# Editing a minibinder against YtkD

The target is the 8-oxo-dGTP diphosphatase YtkD.

Target sequence: MEFHDHAGNKVVLTLNDQPDSDNKHVLIITNYNGKYLLTHNKFRGVEFPGGKVEQEETSLEAAKRELYEETGGIIDTIRYIGTYTVYAEKPFKKDVYYAQIKHIEEQDDYMETNGPVIVTTLDEVAESDKSFILKDDCVNYIVERLQKDGEYDVQ

Starting binder: QEILKQDFTAEEAIAILKILLKAYRELYRVWEETVAREGKESARAKAIKGTLDFIEIAKMELYYQEVNN

In silico complex, binder last:
């Protein structure tokens, strides 16, 4: 599937059964009791949790760690969706996961974020507060597919 | 299309991103006020929207540099 980001770069979503990318980054599409569990990134705005895969860490381990660090979210289930590839000047790849969250632990420090943002619909986030990642067409496509599958309370 | 066309250190990128985030939020408010007063298709609303789009692209370029470091 092909998309373009706001800068006009080609974005390709490859739907795979398991991670097989370079595993440099992760993005976690979240479901907390039929709602969205987002984070307020200090530099980009409100977005889904994500970040770099660290040395000696699997992509799945990074997804669990980033979600917990940025939101306090504790995973019930998690599955791989596919690879998000951006063909910017320096191409890069993200592993995309879908996670259902069983509960949220309050933290004293959410690292690069100001912690969790829970919304019933993504439109509840003010447009000026949305990161460009939350507005990305490929991310929106994935969210829309999950909505059509009945994963969220509100369509 | 690249706007910045330069590699920044992590410290430089963070400093620029903080400025751009603040500028974006403030300019977005000005855009909304202009749209309410003059309509979305007015010359001033379009000019402000173009600047908002430019800021978004710059933020994206800084982010893409960070993900590749």
């Amino acid at each position: 599937m092909e998309f373009h980001d706001h800068a006009g770069n080609k974005v390709v979503l490859t739907l795979n059964d398991q991670p097989d990318s370079d595993n440099k980054h992760v993005l976690i599409i979240t479901n907390y009791n039929g709602k969205y569990l987002l984070t307020h990134n200090k530099f980009r705005g409100v977005e889904f949790p994500g970040g770099k895969v660290e040395q000696e860490e699997t992509s799945l381990e990074a997804a669990k760690r980033e979600l917990y660090e940025e939101t306090g979210g504790i995973i019930d289930t998690i599955r791989y969706i596919g690879t998000y590839t951006v063909y910017a000047e320096k191409p890069f790849k993200k592993d995309v996961y879908y996670a259902q969250i069983k509960h949220i632990e309050e933290q004293d420090d959410y690292m690069e974020t100001n912690g969790p943002v829970i919304v019933t619909t993504l439109d509840e986030v003010a447009e000026s507060d949305k990161s460009f990642i939350l507005k990305d067409d490929c991310v929106n496509y994935i969210v829309e597919r999950l909505q059509k599958d009945g994963e969220y309370d509100v369509q | 299309q690249e706007i910045l066309k330069q590699d920044f250190t992590a410290e430089e990128a963070i400093a620029i991103l903080k400025i751009l985030l603040k500028a974006y939020r403030e300019l977005y408010r000005v855009w909304e006020e202009t749209v309410a007063r003059e309509g979305k298709e007015s010359a001033r609303a379009k000019a402000i929207k173009g600047t908002l789009d430019f800021i978004e692209i710059a933020k994206m370029e800084l982010y893409y540099q960070e993900v590749n470091n």

All structures and outcomes here are computed predictions, and experiments might show something different.

## Step 1: Y24L and R25W

The first step paired Y24L with R25W, and predicted binding deteriorated sharply relative to the starting design. Both positions lie in the binder's first helix. Tyr24 had rested against the target's Ser128 and hydrogen bonded to its Lys135, while Arg25 had only grazed the target's Ser128 and Asp129.

The variant could not be placed reliably on the target, so there were no new contacts to inspect. Two greasy side chains may have suited this polar patch poorly, but the loss could not be assigned to either edit. The starting design remained the incumbent.

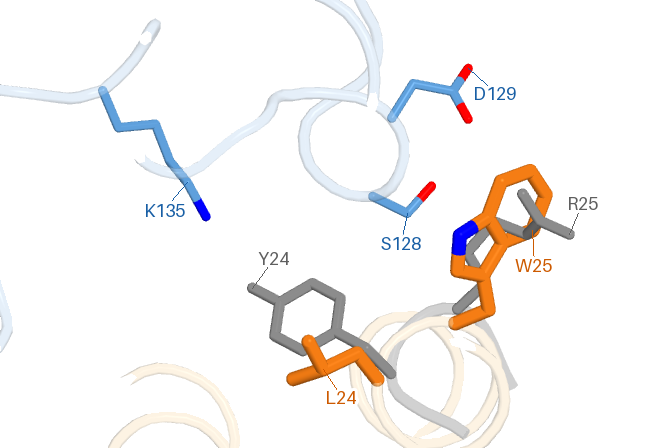
Y24L and R25W near the target's Ser128, Asp129 and Lys135, with old side chains in gray, new ones in orange and target residues in blue. In every panel, a dashed line is a polar contact in that particular model; the text goes by what most predictions agree on, which may be fewer bonds.

## Step 2: R25Q

R25Q appeared to improve predicted binding to the target. Where arginine had made only glancing contact, the binder's Gln25 formed a hydrogen bond with the target's Asp129. One helical turn away, the binder's Leu21 also gained contact with the target's Arg44.

Arginine beside aspartate looks attractive on paper, but no salt bridge had formed. The shorter glutamine probably placed its polar end at a more useful distance. This variant became the incumbent.

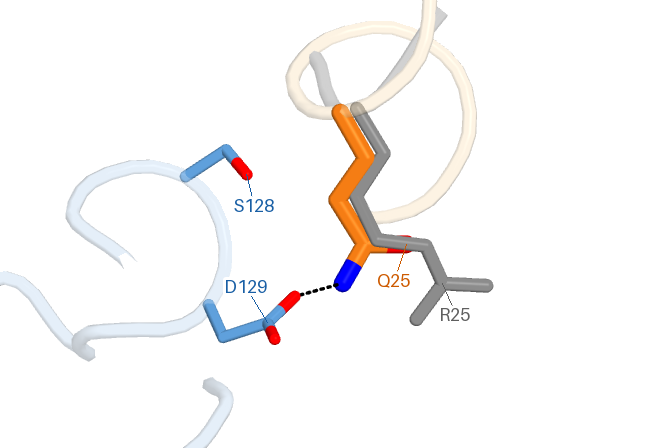
R25Q beside the target's Ser128 and Asp129.

## Step 3: L17M

The L17M variant was predicted to bind about as well as the incumbent. Leu17, in the binder's first helix, had lain against Phe43 in a target loop, and methionine only brushed that ring. The binder's Ile14, Lys18 and Leu21 also surrounded it, which may be why a lighter touch from another hydrophobic residue mattered little. The edit was not kept.

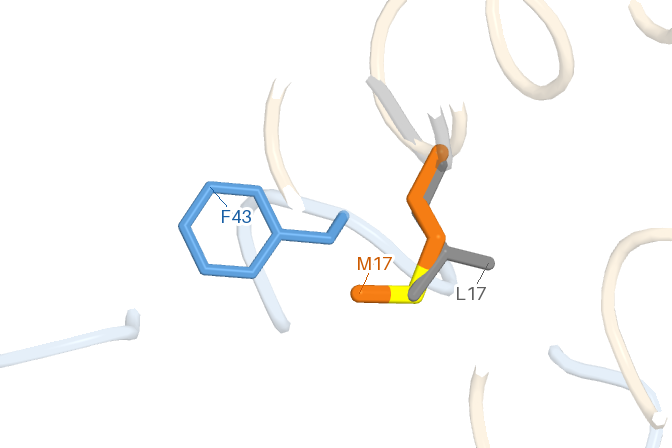
L17M next to the target's Phe43.

## Step 4: E2R

With E2R, modelled binding improved relative to the incumbent. Glu2, in the loop at the binder's N-terminus, had no lasting contact with the target, although in the starting model it had sat near the target's similarly charged Glu89. Arg2 formed a salt bridge with that glutamate.

Reversing the charge plausibly turned a repulsion into an attraction, outweighing the loss of a hydrogen bond between the binder's Asp53 and the target's His6. The incumbent now carried E2R and R25Q.

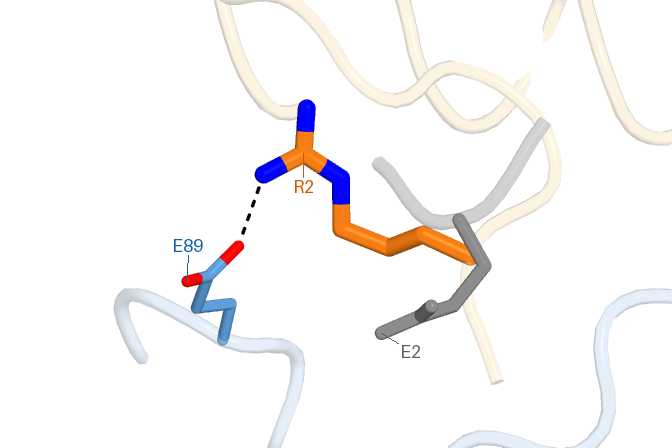
E2R and the target's Glu89.

## Step 5: L17W

L17W appeared to impair predicted binding severely. Tryptophan still lay against the target's Phe43, as leucine had, but contacts farther along the helix suffered. The binder's Leu21 parted from the target's Arg44 and Gly45, and the binder's Gln25 lost its hydrogen bond to the target's Asp129.

Since leucine and methionine were both tolerated, size was the likely problem: a bulky indole could have nudged the helix out of position. The incumbent stayed.

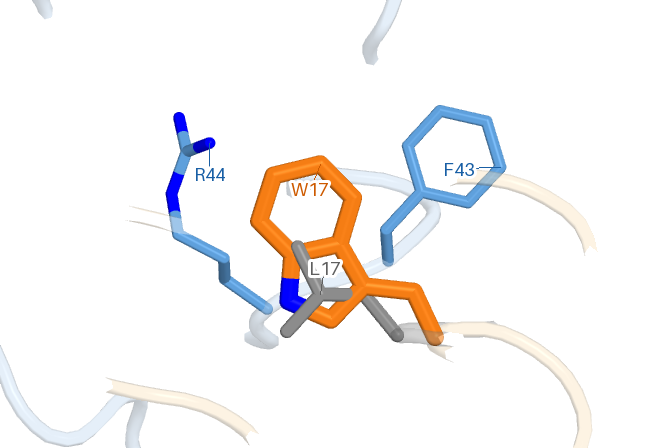
L17W with the target's Phe43 and Arg44.

## Step 6: Y24W and Y63E

The variant carrying Y24W and Y63E was predicted to bind far worse. In the incumbent, Tyr24 hydrogen bonded to the target's Lys135. Tyr63, in the binder's second helix, nestled against the target's Arg44, Phe132 and Ile133 and hydrogen bonded to its Lys94.

No dependable bound arrangement emerged for the variant. Placing a carboxylate against phenylalanine and isoleucine could be costly, but the larger ring at position 24 might also have contributed. Neither edit was kept.

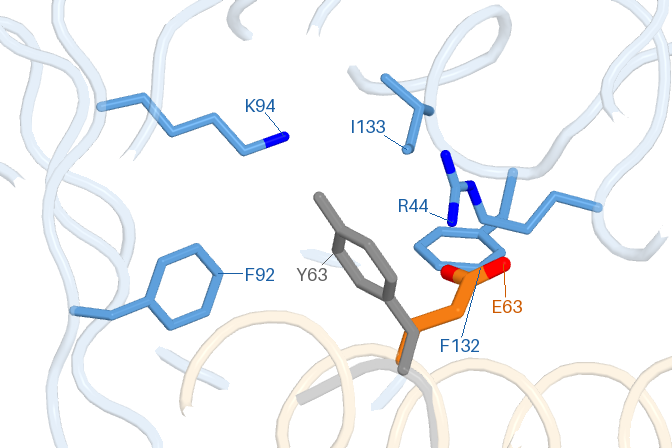
Y63E, with the variant overlaid on the earlier design's pose, among the target's Arg44, Phe92, Lys94, Phe132 and Ile133.

## Step 7: Y63I

Next came Y63I, and computed binding fell far below the incumbent's. Isoleucine retained contact with the target's Arg44 and Phe132, but lost the contact with Ile133 and the hydrogen bond to Lys94. Other contacts shifted too: the binder's Tyr64 traded the target's Asp5 for Phe132, and the binder's Leu21 left the target's Arg44 and Gly45.

Hydrophobicity alone was apparently not enough here. A short, branched side chain has neither the reach of tyrosine nor its hydroxyl. The incumbent kept Tyr63.

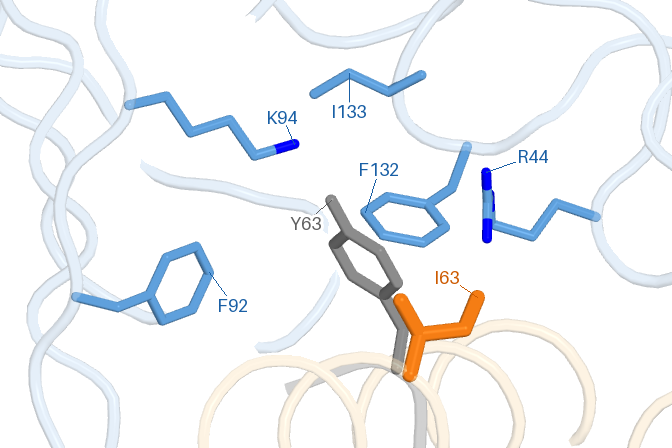
Y63I among the target's Arg44, Phe92, Lys94, Phe132 and Ile133.

## Step 8: Y28R

Y28R appeared to weaken binding in the prediction. Tyr28, in the binder's first helix, had leaned on Glu127 and Ser128 in a target helix. Arginine touched the same residues but formed no salt bridge with the glutamate, and the binder's Leu21 lost contact with the target's Gly45.

A broad, rigid ring may cover this surface better than a flexible, charged chain does. The edit was dropped.

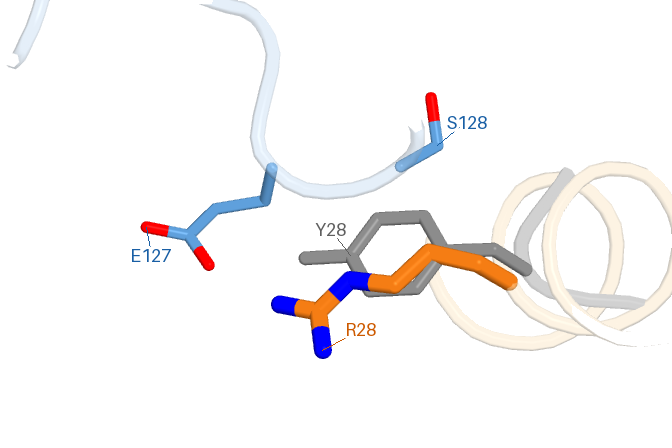
Y28R against the target's Glu127 and Ser128.

## Step 9: K18L and K59V

The variant with K18L and K59V was expected to bind about as well as the incumbent. In the binder's first helix, Leu18 met the target's Phe43 just as lysine had. In the second, Val59 settled against the target's Phe132, which Lys59 had only skimmed.

The binder's Glu56 gained a hydrogen bond to the target's His6, but its Leu21 and Tyr64 each lost some packing. Gains and losses may have cancelled, though the separate effects of the edits were unknown. Both lysines stayed.

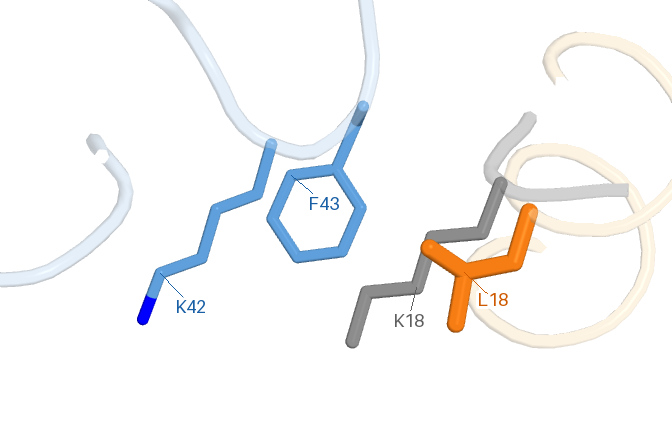
K18L near the target's Lys42 and Phe43.

## Step 10: N68E

With N68E, predicted binding deteriorated relative to the incumbent. Asn68, at the end of the binder's second helix, had touched the target's Lys90 and hydrogen bonded to its backbone. Glutamate kept the touch but lost the bond, and the binder's nearby Tyr64 stopped packing against the target's Asp5.

An amide can donate a hydrogen bond to a backbone carbonyl, whereas a carboxylate cannot. That probably mattered more than placing a negative charge near lysine. The edit was set aside.

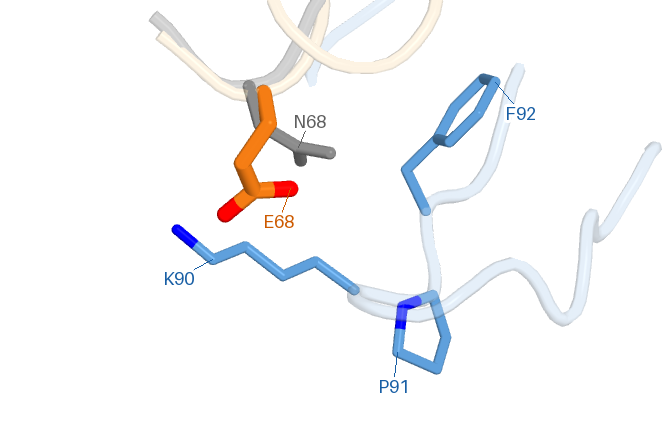
N68E beside the target's Lys90, Pro91 and Phe92.

## Step 11: Y28T

Y28T appeared to do heavy damage to modelled binding. Threonine reached the target's Ser128 but no longer its Glu127. Along the same binder helix, Leu17 lost the target's Phe43, and Leu21 lost the target's Arg44 and Gly45. New contacts from the binder's Asp53 and Ile57 to the target's His6 did not compensate.

Together with the milder loss from arginine, this suggested that a large side chain at position 28 helps seat the whole first helix. The incumbent kept Tyr28.

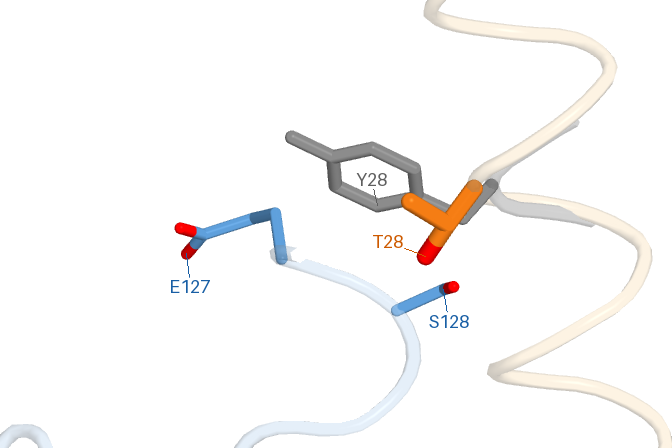
Y28T with the target's Glu127 and Ser128.

## Step 12: Y63M

The Y63M variant was predicted to bind much worse. Like isoleucine, methionine touched the target's Arg44 and Phe132 while missing Ile133 and the hydrogen bond to Lys94. The binder's Glu66 also lost its salt bridge with the target's Lys52.

A longer, more flexible hydrophobic chain thus offered no rescue, pointing to a need for the ring, the hydroxyl or both. The incumbent was unchanged.

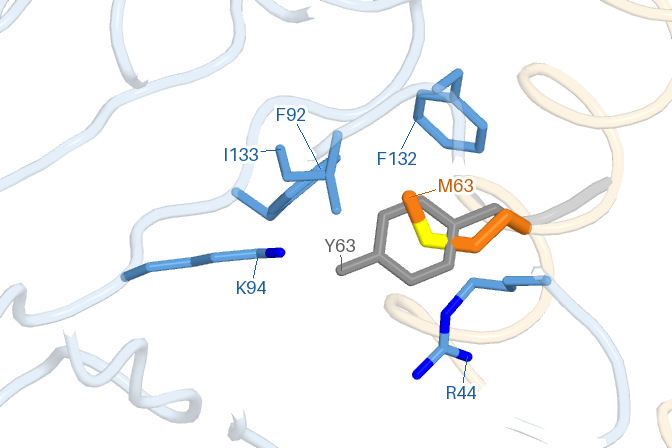
Y63M surrounded by the target's Arg44, Phe92, Lys94, Phe132 and Ile133.

## Step 13: Y63W

For Y63W, computed binding declined relative to the incumbent, though less steeply than with isoleucine or methionine. Tryptophan likewise kept the target's Arg44 and Phe132 and gave up Ile133 and the bond to Lys94, but it left the rest of the interface intact.

An aromatic face seemed to do part of the job, with the remainder probably depending on tyrosine's particular shape and hydroxyl. Tyr63 stayed in the binder.

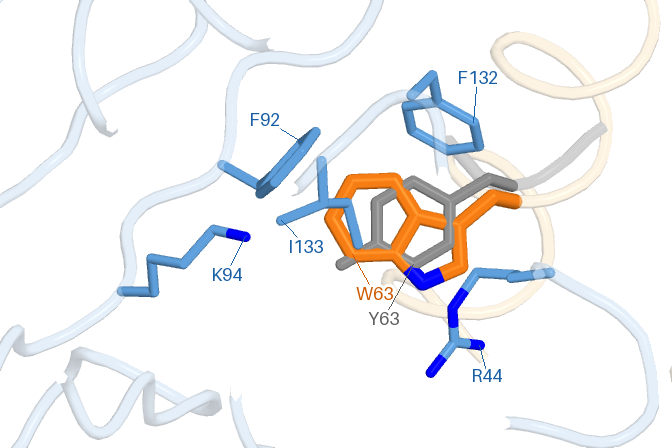
Y63W amid the target's Arg44, Phe92, Lys94, Phe132 and Ile133.

## Step 14: L17M and M60I

Together, L17M and M60I appeared to strengthen predicted binding. The binder's Met17 lay against the target's Phe43, as leucine had. In the second helix, Ile60 kept methionine's contacts with the target's His6, Ala7 and Phe132 and let go of Asp5. The binder's Gln25 also came to rest on the target's Ser128.

L17M alone had been neutral on an earlier incumbent, which made M60I the likelier contributor, although the pair may have acted jointly. Isoleucine has less flexibility to lose on binding, but the contacts themselves gave no clear explanation. Both edits joined E2R and R25Q in the new incumbent.

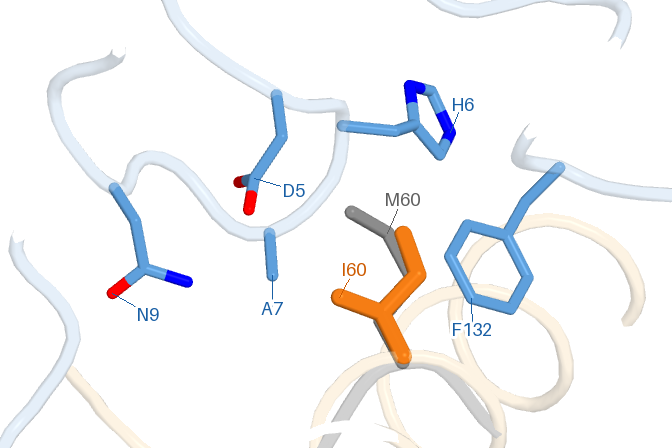
M60I near the target's Asp5, His6, Ala7, Asn9 and Phe132.

## Step 15: M17L and E56Y

The variant combining M17L and E56Y was expected to bind worse. Restoring leucine preserved contact with the target's Phe43. Glu56, in the binder's second helix, had hydrogen bonded to the target's His6, touched its Phe132 and formed a salt bridge with its Lys135. Tyrosine stayed in contact with these partners but could not supply the salt bridge.

The binder's Tyr24 also lost its hydrogen bond to that lysine, and its Asp7 came near the target's like-charged Glu89. The missing charge at position 56 was a plausible cause, but it was not tested alone. Neither edit was carried forward.

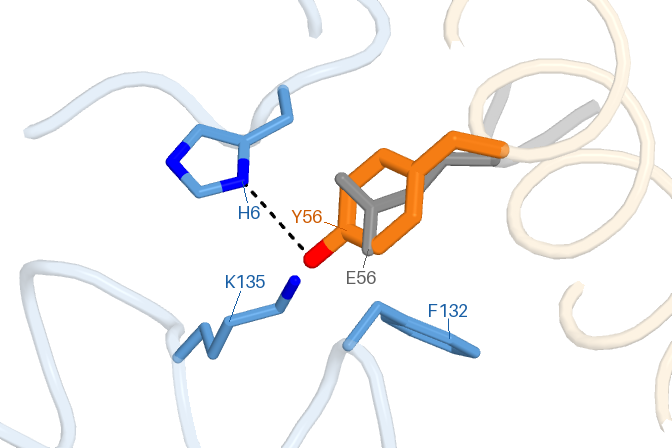
E56Y beside the target's His6, Phe132 and Lys135.

## Step 16: N68Q

With N68Q, predicted binding remained essentially level with the incumbent's. Glutamine no longer nestled against the target's Lys90, but it preserved the hydrogen bond to that residue's backbone.

Glutamine and glutamate are nearly the same size, so their different outcomes suggested that the amide mattered more than side-chain length. The incumbent retained Asn68.

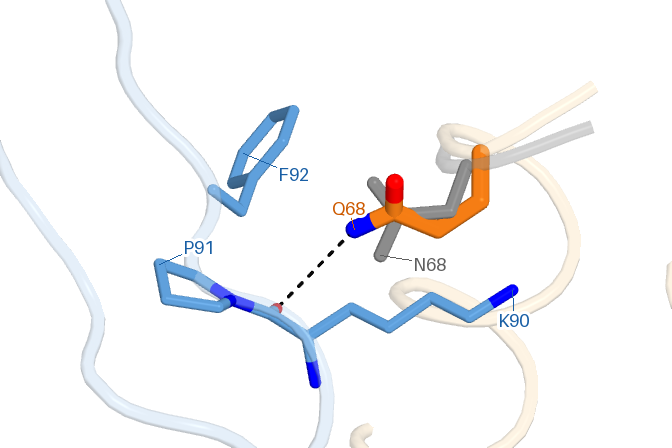
N68Q next to the target's Lys90, Pro91 and Phe92.

## Step 17: L21E and E56D

L21E with E56D appeared to impair modelled binding. The binder's Leu21 had spanned the target's Phe43, Arg44 and Gly45, whereas glutamate reached only Phe43. The binder's Asp56 kept the salt bridge to the target's Lys135 but lost His6 and Phe132. Meanwhile, the binder's Gln25 moved its hydrogen bond from the target's Asp129 to the backbone of Ser128.

Either a charge against an aromatic ring or a shortened acidic side chain could explain the decline, and this step did not separate them. The incumbent stood.

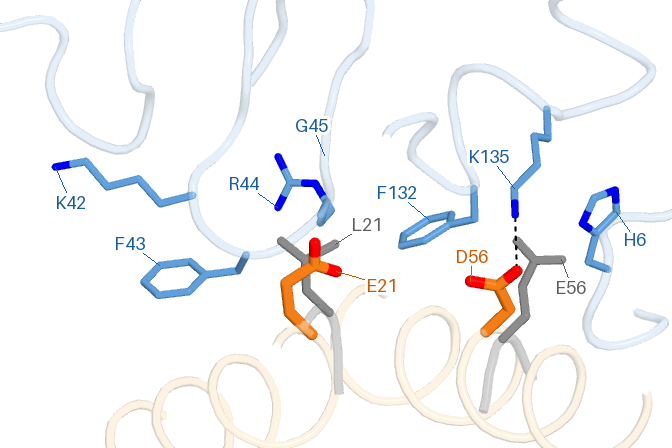
L21E and E56D with the target's His6, Lys42, Phe43, Arg44, Gly45, Phe132 and Lys135.

## Step 18: Y24S

The Y24S variant was predicted to bind about as well as the incumbent. Tyrosine had touched the target's Ser128 and hydrogen bonded to its Lys135, while serine made no persistent contact with the target at all.

Those interactions apparently contributed little, so their loss alone was unlikely to explain steps 1 and 6. The accompanying edits, or leucine and tryptophan themselves at position 24, were better suspects. Y24S was not adopted.

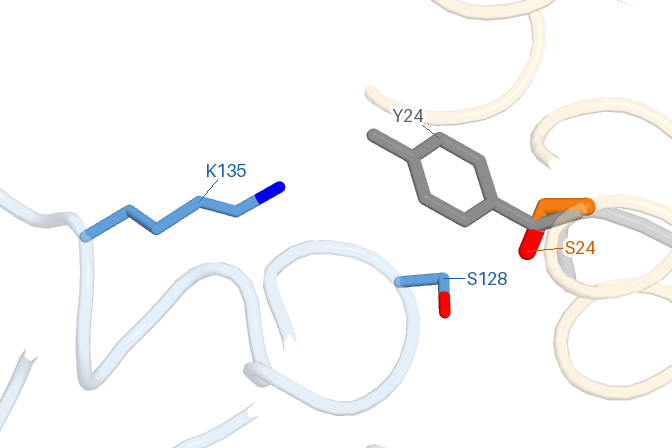
Y24S near the target's Ser128 and Lys135.

## The final design

The best design overall came from step 14. It carried E2R, L17M, R25Q and M60I, and was predicted to bind far better than the start, with a confidently modelled interface.

Final binder: QRILKQDFTAEEAIAIMKILLKAYQELYRVWEETVAREGKESARAKAIKGTLDFIEIAKIELYYQEVNN

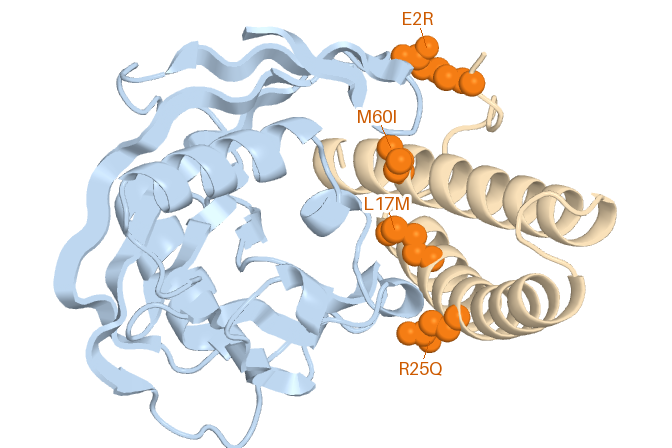
The whole final complex, with the target in pale blue, the binder in pale orange and side chains that differ from the start as orange spheres.

## What YtkD wants from a binder

The predictions most clearly favored tyrosine at binder positions 63 and 28. Tyr63 combined packing against the target's Arg44, Phe132 and Ile133 with a hydrogen bond to its Lys94, while Tyr28 covered the target's Glu127 and Ser128. Every replacement tried fared worse, especially aliphatic residues at 63 and the small threonine at 28. The binder's Tyr24, by contrast, could give way to serine.

Around the target's Phe43, the predictions favored medium-sized hydrophobic residues: leucine or methionine at binder position 17 and, on evidence from a paired edit, leucine at 21. Paired edits also pointed to isoleucine at 60 and glutamate at 56, both facing the target's His6 and Phe132. The binder's Tyr64 and Val67 lay against the target's Phe92, but were never varied.

Among polar contacts, the predictions favored arginine at binder position 2 for the target's Glu89, glutamine at 25 for its Asp129, and an amide at 68 for the backbone of its Lys90. They argued against the bulk of tryptophan at 17, and against giving up a well-placed ring or hydrogen bond merely to put opposite charges near each other.